# Mutating a minibinder against a Lichtheimia hydrophobic surface binding protein

A lone tyrosine sat among the leucines of this target site, forming a nonpolar patch bordered by glutamines and asparagines. The target was a hydrophobic surface binding protein A-domain-containing protein from Lichtheimia, possibly a single domain of it, and the design was a 67-residue minibinder.

Target sequence: MKFTTITAIAVALTTVNAFSINRRATSTCGEDLDAMDNQFDVLDKLSRSWTPSIGGYLGALKAQQEASKLQSIVVSATKSCHYSSPPSEEETEHAMRQLDDMIPRMESYLDHIAAQKAQYDSVLLVSPLVKNNLKSMHAKTNELKKVVLNSTPEAHYDKMAGYFNQIDDAYGRVYGVYGH

Starting binder sequence: MTKRQKLAKSLVDEAMKAWEDNDAMKETLKEMKEKIPTANDEQLVEIIILAILMEVQKAEEQLEEEQ

In silico complex, binder last:
Amino acid sequence: MKFTTITAIAVALTTVNAFSINRRATSTCGEDLDAMDNQFDVLDKLSRSWTPSIGGYLGALKAQQEASKLQSIVVSATKSCHYSSPPSEEETEHAMRQLDDMIPRMESYLDHIAAQKAQYDSVLLVSPLVKNNLKSMHAKTNELKKVVLNSTPEAHYDKMAGYFNQIDDAYGRVYGVYGH
Amino acid sequence: MTKRQKLAKSLVDEAMKAWEDNDAMKETLKEMKEKIPTANDEQLVEIIILAILMEVQKAEEQLEEEQ
């Protein structure tokens, strides 16, 4: 006895989809921090390829879409990094390494966005869109900061706060350019 | 208001409904709406185009969520 081609394909697709389903609703803090880091790399690459060409609005809206994905990941991290009991020293040190690795990529993106303002200004409404995305990203990141610092053991608190100070400084530099 | 200004306002208002759940998009649409009274014809066309593209993007995002 053999399966029909249609039946076998449907079963295989269902099985593969079940294996491929990302458990985003129950992601871990470590998974969310990795996704955040990856999304800053996506944003950095998109921002460097953008030009004020005829399709400048489409590129700006694509960048907005990817920034909205980052914000969703930050919101997820705010939930997944909210520990009901103190995380282990190993979990805390792992998160600190992830933040330390992410910050240069975030700075690369944000500093480029600041440097590129004149080009964004050459297309009506692109600078307002960029500014409003940055404002929303920073607000969501400040919510994550509260959750992470509240869960950070005292021995690591000053170092963890140092990472968020670097993040705030990076946003501060770009705000200085966009007239915060 | 001119007919082009009324069209721009209508399209921006529709896009604001579509994007009410996204602070960055909603604030950008508010700024677009505030520009309409003083916009020249070229600027009105740009506002109209961007509002339409923002609605298209929302529709594409909803299709991706269903996939």

The binder met the site with helices 2 and 3. Each round mutated the template, meaning the best design up to that point, and was compared with it. All structures, and every gain, loss or lack of change in binding, were computed rather than measured.

## Round 1: E27P

Binder Glu27, in helix 2, rested against target Asn132. After E27P, the binder was predicted to bind far more loosely and could not be placed reliably on the target. Proline lacks the backbone NH that a helix uses for hydrogen bonding, so it probably distorted helix 2.

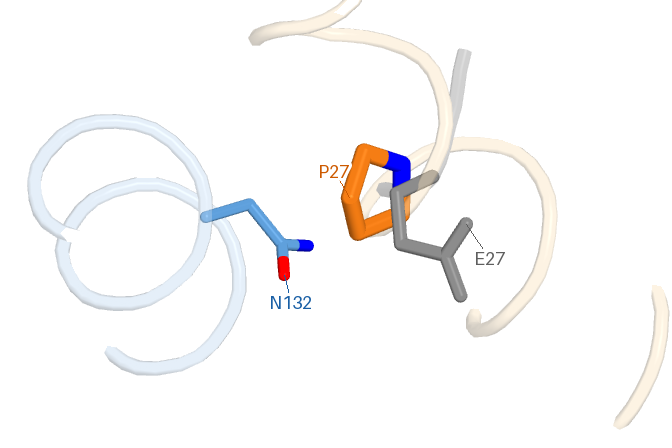
E27P overlaid on the earlier pose, with the old side chain in gray, the new one in orange and target Asn132 in blue. Throughout, dashed lines are the polar contacts of just the one model drawn; a bond that most other predictions lack is treated as absent in the text.

## Round 2: D23N

Binder Asp23, at the start of helix 2, only grazed target Ser136 and Lys140. The D23N mutant showed greatly diminished predicted binding, with no dependable placement. Asparagine keeps the shape but drops the charge, which may have stabilized the helix's amino end or attracted target Lys140.

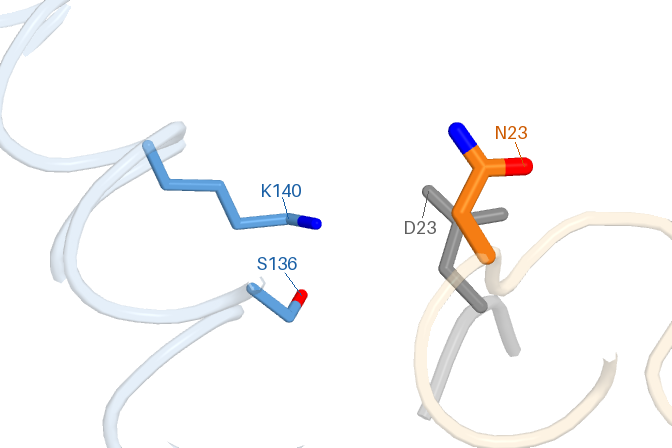
D23N with target Ser136 and Lys140.

## Round 3: A24F, E31L and L50V

In binder helix 2, Ala24 lay against target Asn132 and Asn133, while Glu31 formed a salt bridge with target Lys131 and a hydrogen bond with Asn132. Binder Leu50, in helix 3, met target Tyr57, Leu61 and Leu125. In the presence of A24F, E31L and L50V, modelled binding appeared greatly diminished, and the complex became uncertain. Crowding, lost polar bonds or thinner packing could each have contributed.

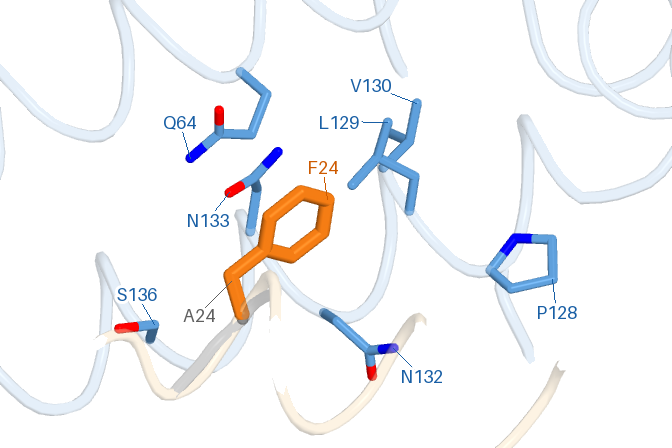
A24F overlaid on the earlier pose, near target Leu129, Asn132 and Asn133.

## Round 4: D23M

Binder Asp23, in marginal contact with target Ser136 and Lys140, became methionine. After D23M, the binder was expected to bind more loosely, and its position was unresolved. Both replacements for Asp23 were uncharged, which suggested that the acidic group mattered.

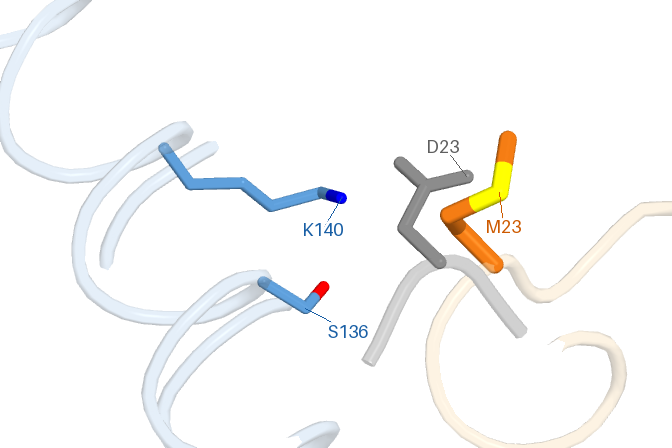
D23M with target Ser136 and Lys140.

## Round 5: L53H

Binder Leu53, in helix 3, leaned on target Leu58. For the L53H mutant, computed binding was sharply diminished, and no trustworthy complex emerged. A polar imidazole ring was probably a poor partner for the target's leucine.

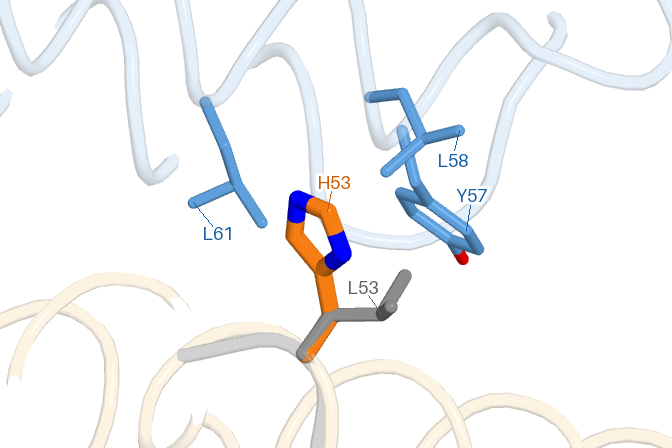
L53H overlaid on the earlier pose, near target Tyr57, Leu58 and Leu61.

## Round 6: W19T, T28I and E61D

Binder Trp19, in helix 1, had no lasting target contact. Binder Thr28, in helix 2, touched target Leu129 and hydrogen-bonded to Asn132, while binder Glu61, in helix 3, brushed target Gln65. With W19T, T28I and E61D present, predicted binding appeared far weaker, and the binder had no settled placement. Losing the Thr28 hydroxyl was one plausible cause, but removing the tryptophan might also have loosened the fold.

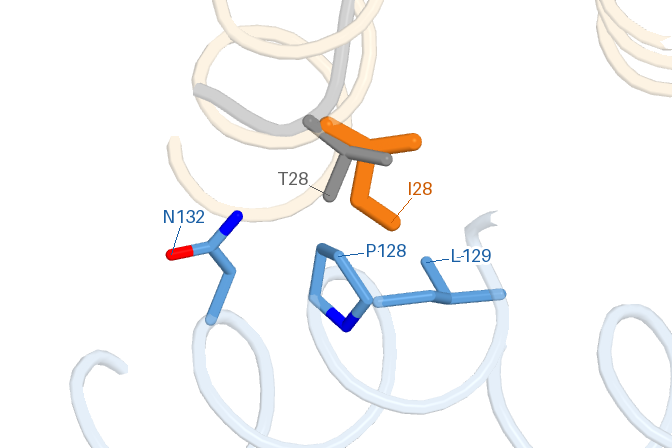
T28I overlaid on the earlier pose, near target Pro128, Leu129 and Asn132.

## Round 7: A24M, E31F and E46L

Binder Ala24 adjoined target Asn132 and Asn133, and binder Glu31 bonded to target Lys131 and Asn132. Binder Glu46, in helix 3, touched target Tyr57 and Leu124, hydrogen-bonding to the tyrosine. After A24M, E31F and E46L, the binder was predicted to bind far more loosely, leaving its new contacts unknown. Added bulk or lost carboxylates may have been responsible.

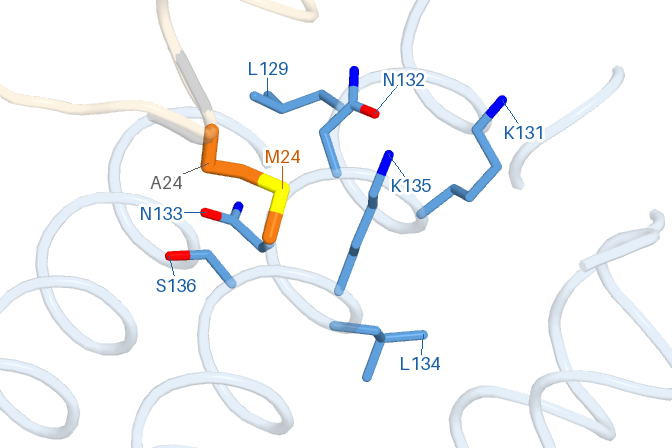
A24M overlaid on the earlier pose, near target Leu129, Asn132, Asn133 and Ser136.

## Round 8: M54L

Binder Met54, in helix 3, lay against target Leu61. The M54L mutant had diminished binding in the prediction and could not be positioned with confidence. Both side chains are nonpolar, so branched leucine perhaps fitted less well than flexible methionine.

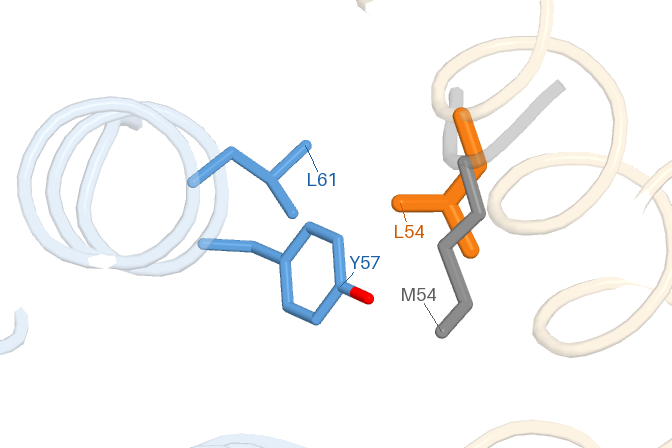
M54L with target Tyr57 and Leu61.

## Round 9: A24L

Binder Ala24, nestled against target Asn132 and Asn133, was this time mutated alone. In the presence of A24L, computed binding appeared greatly diminished, with no reliable arrangement of the complex. Together with rounds 3 and 7, this suggested that only a small side chain fitted here.

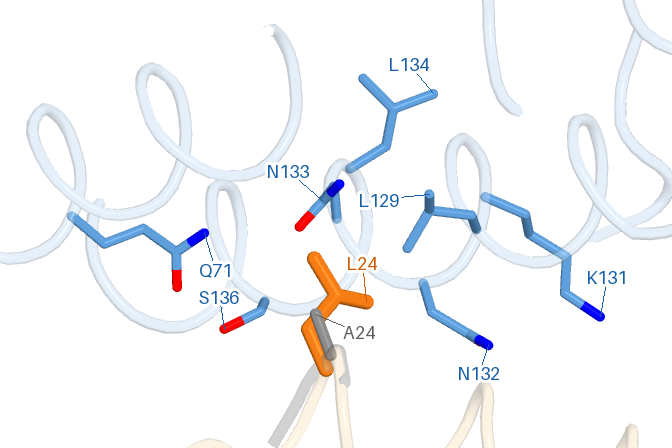
A24L overlaid on the earlier pose, near target Leu129, Asn132 and Asn133.

## Round 10: M32A

The template was still the starting design, whose Met32, in helix 2, contacted target Leu125. After M32A, the binder was predicted to bind tighter, and this mutant became the template. Ala32 still touched target Leu125, but the binder shifted: its Lys35 reached target Leu124, and its loop residue Asn22 lost a hydrogen bond to target Ser68. The smaller side chain may have let helix 2 settle better against the leucines.

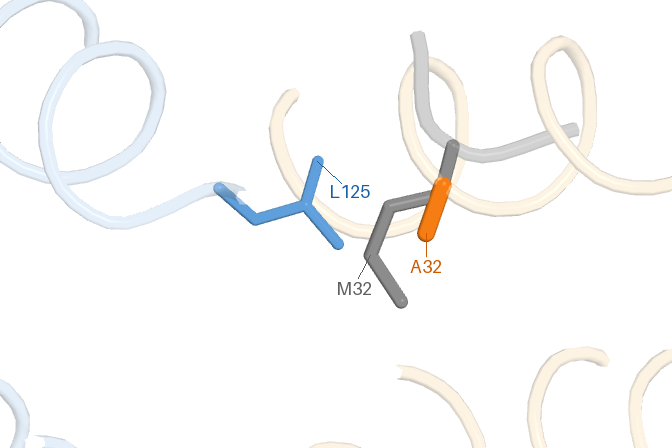
M32A with target Leu125.

## Round 11: L50F

Binder Leu50 sat among target Tyr57, Leu61 and Leu125. The L50F mutant showed diminished predicted binding and was set aside. Phenylalanine kept the same partners while the binder moved, possibly to make room for the larger ring.

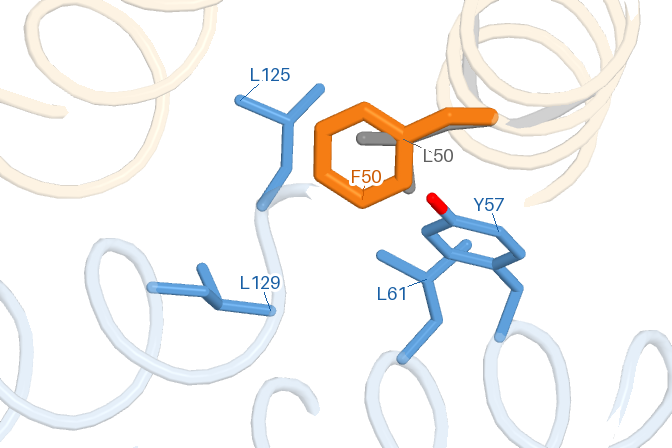
L50F with target Tyr57, Leu61, Leu125 and Leu129, the old binder overlaid on the new pose.

## Round 12: K35L

Binder Lys35, in helix 2, lay across target Leu124 and Leu125. In the presence of K35L, modelled binding appeared greatly enhanced, and the mutation joined M32A in the template. Leu35 touched the same leucines, although binder Glu46 lost its hydrogen bond to target Tyr57. Leucine probably covered this greasy surface without the cost of holding a charge beside it.

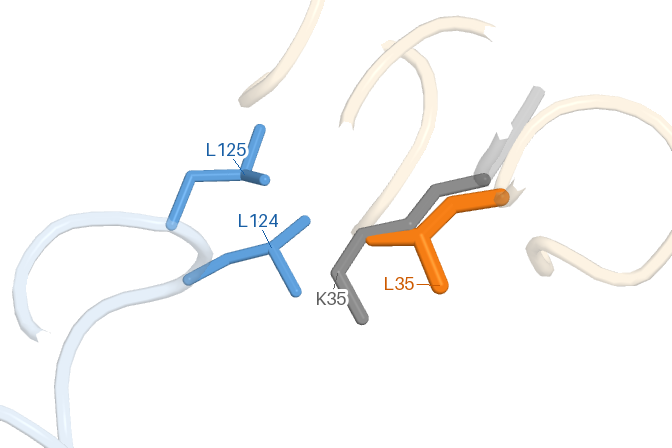
K35L with target Leu124 and Leu125.

## Round 13: E27N, I47V and L53I

Binder Glu27 touched target Asn132. In binder helix 3, Ile47 now met target Leu124, and Leu53 met target Leu58 and Leu61. After E27N, I47V and L53I, the binder was expected to bind far more loosely, so none was kept. Asn27 and Ile53 retained their partners, Val47 only skimmed target Leu124 and Leu125, and binder Glu46 regained its hydrogen bond to target Tyr57. Thinner packing or the lower helix propensity of the new residues might explain the loss, but no single mutation could be blamed.

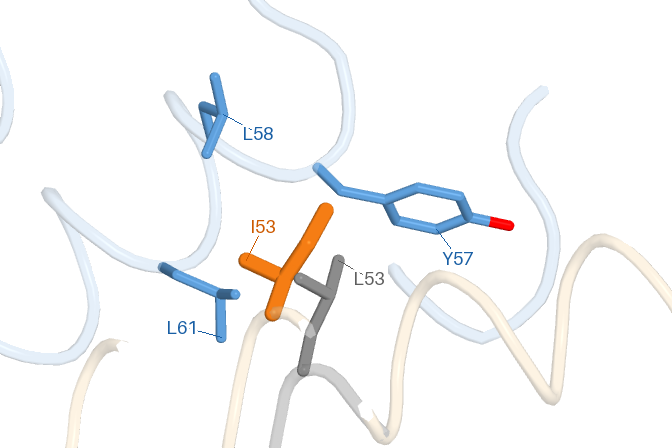
L53I with target Tyr57, Leu58 and Leu61.

## Round 14: L50F

Binder Leu50 still contacted target Tyr57, Leu61 and Leu125 in the template carrying K35L. For this L50F mutant, computed binding was again diminished, and leucine stayed. Phe50 touched target Tyr57 and Leu125, but both it and binder Met54 lost target Leu61. Binder Thr28 gained contact with target Pro128, and binder Glu46 hydrogen-bonded to target Tyr57. As in round 11, the ring seemed too bulky to preserve the fit.

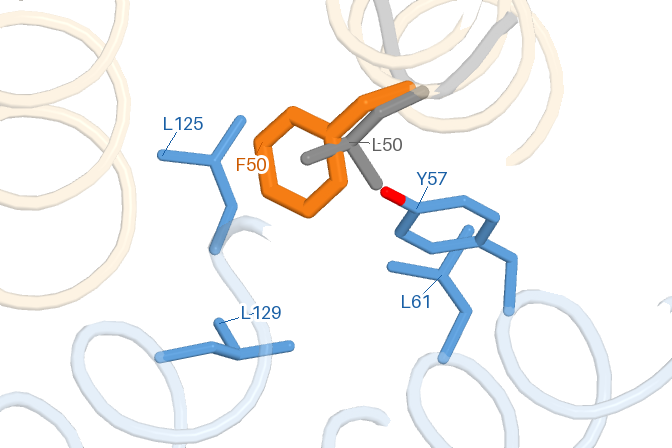
L50F with target Tyr57, Leu61, Leu125 and Leu129.

## Round 15: E46Q, I49E and E61L

Along binder helix 3, Glu46 rested on target Tyr57 and Leu124, Ile49 grazed target Tyr57, and Glu61 brushed target Gln65. With E46Q, I49E and E61L present, predicted binding appeared enhanced, and all three entered the template. Gln46 kept its partners, Glu49 made fuller contact with target Tyr57, and binder Leu61 remained marginal at target Gln65. Binder Leu53 lost contact with target Leu61. A better fit around the tyrosine was plausible, though the mutations were not separated.

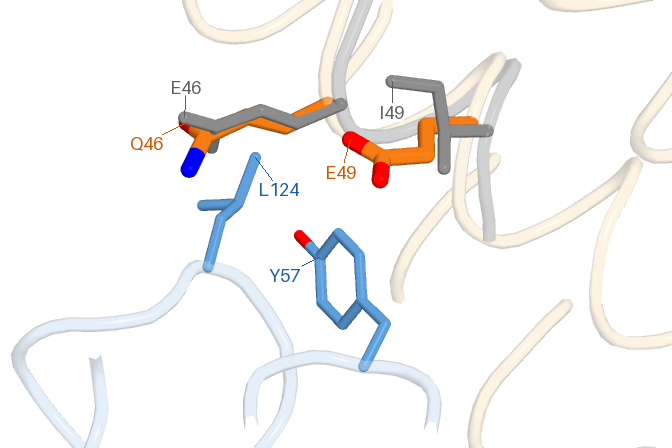
E46Q and I49E with target Tyr57 and Leu124.

## Round 16: E49K

Binder Glu49 lay against target Tyr57. After E49K, the binder was predicted to bind about as before, and the template kept glutamate. Lys49 also met the tyrosine, suggesting that the contact relied more on the side chain's carbon stem than on the sign of its charge.

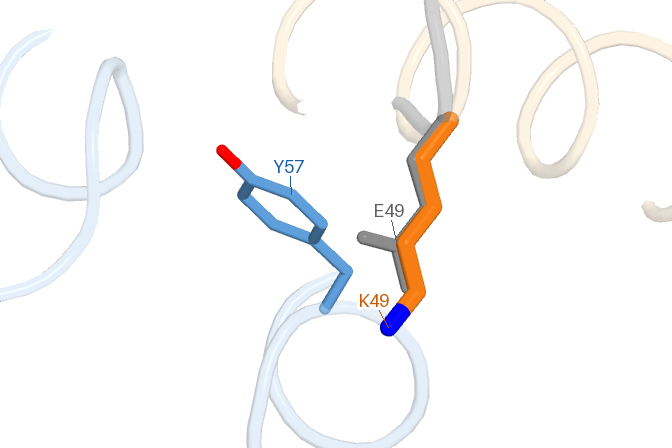
E49K with target Tyr57.

## Round 17: L35I

Binder Leu35 covered target Leu124 and Leu125. In the L35I mutant, computed binding was roughly preserved, and the template was unchanged. Ile35 retained only target Leu125, so nonpolar character seemed to matter more here than exact shape.

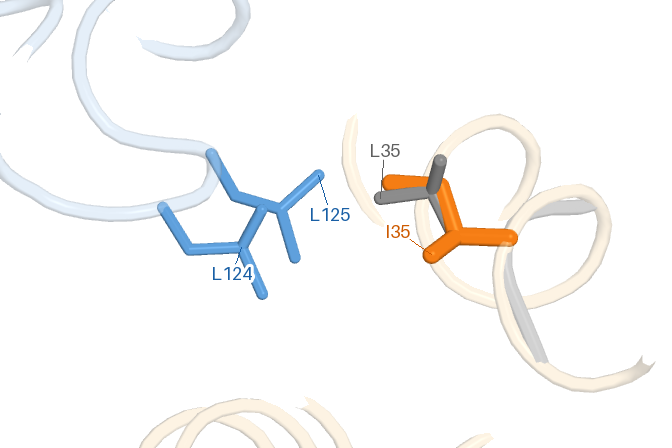
L35I with target Leu124 and Leu125, the old binder overlaid on the new pose.

## Round 18: Q57F

Binder Gln57, in helix 3, hydrogen-bonded to target Gln64 and to the backbone of target Leu61. In the presence of Q57F, modelled binding appeared diminished, and the mutation was dropped. Phe57 lay against target Leu58, Leu61 and Lys62, but this packing apparently did not repay the lost hydrogen bonds.

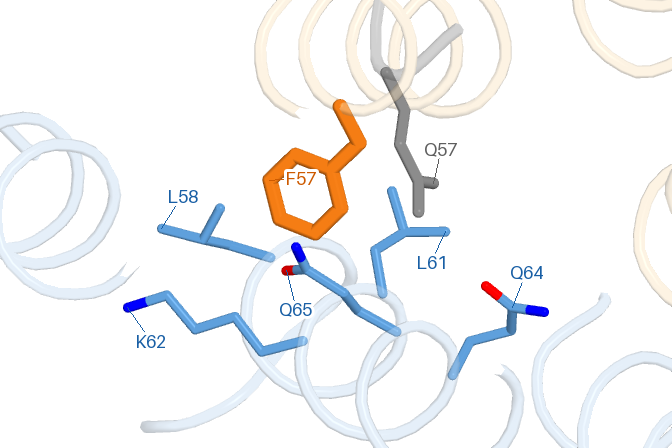
Q57F with target Leu58, Leu61, Lys62 and Gln64.

## The design with M32A, K35L, E46Q, I49E and E61L

The template from round 15 was the best overall. It was predicted to bind far better than the starting design, and its interface was modelled with confidence.

Final binder sequence: MTKRQKLAKSLVDEAMKAWEDNDAMKETLKEAKELIPTANDEQLVQIIELAILMEVQKAELQLEEEQ

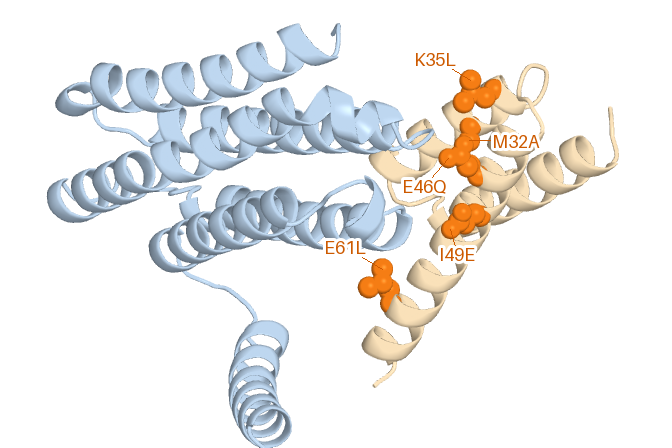
The final complex, with the target in pale blue, the binder in pale orange and side chains that differ from the start as orange spheres.

## What the target wanted from a binder

The predictions favored well-sized nonpolar side chains over the target's leucines. On binder helix 2, that meant alanine at 32 against target Leu125, and leucine or isoleucine at 35 in place of lysine. On helix 3, binder Ile47, Leu50, Leu53 and Met54 covered target Leu124, Leu125, Tyr57, Leu58 and Leu61. Binder Gln46 and either glutamate or lysine at 49 also lay against the target's tyrosine.

At the polar border, the favored design kept a small binder Ala24 against target Asn132 and Asn133, with acidic binder Asp23 beside it. Binder Thr28 and Glu31 hydrogen-bonded to target Asn132, and binder Gln57 to target Gln64 and the Leu61 backbone.

The predictions argued against bulk at binder positions 24 and 50, loss of charge at 23, proline at 27, histidine at 53, leucine at 54 and phenylalanine at 57. Added hydrophobicity helped most clearly where a lysine had faced the target's leucines, whereas designs that traded interface hydrogen bonds for nonpolar side chains were predicted to bind more weakly.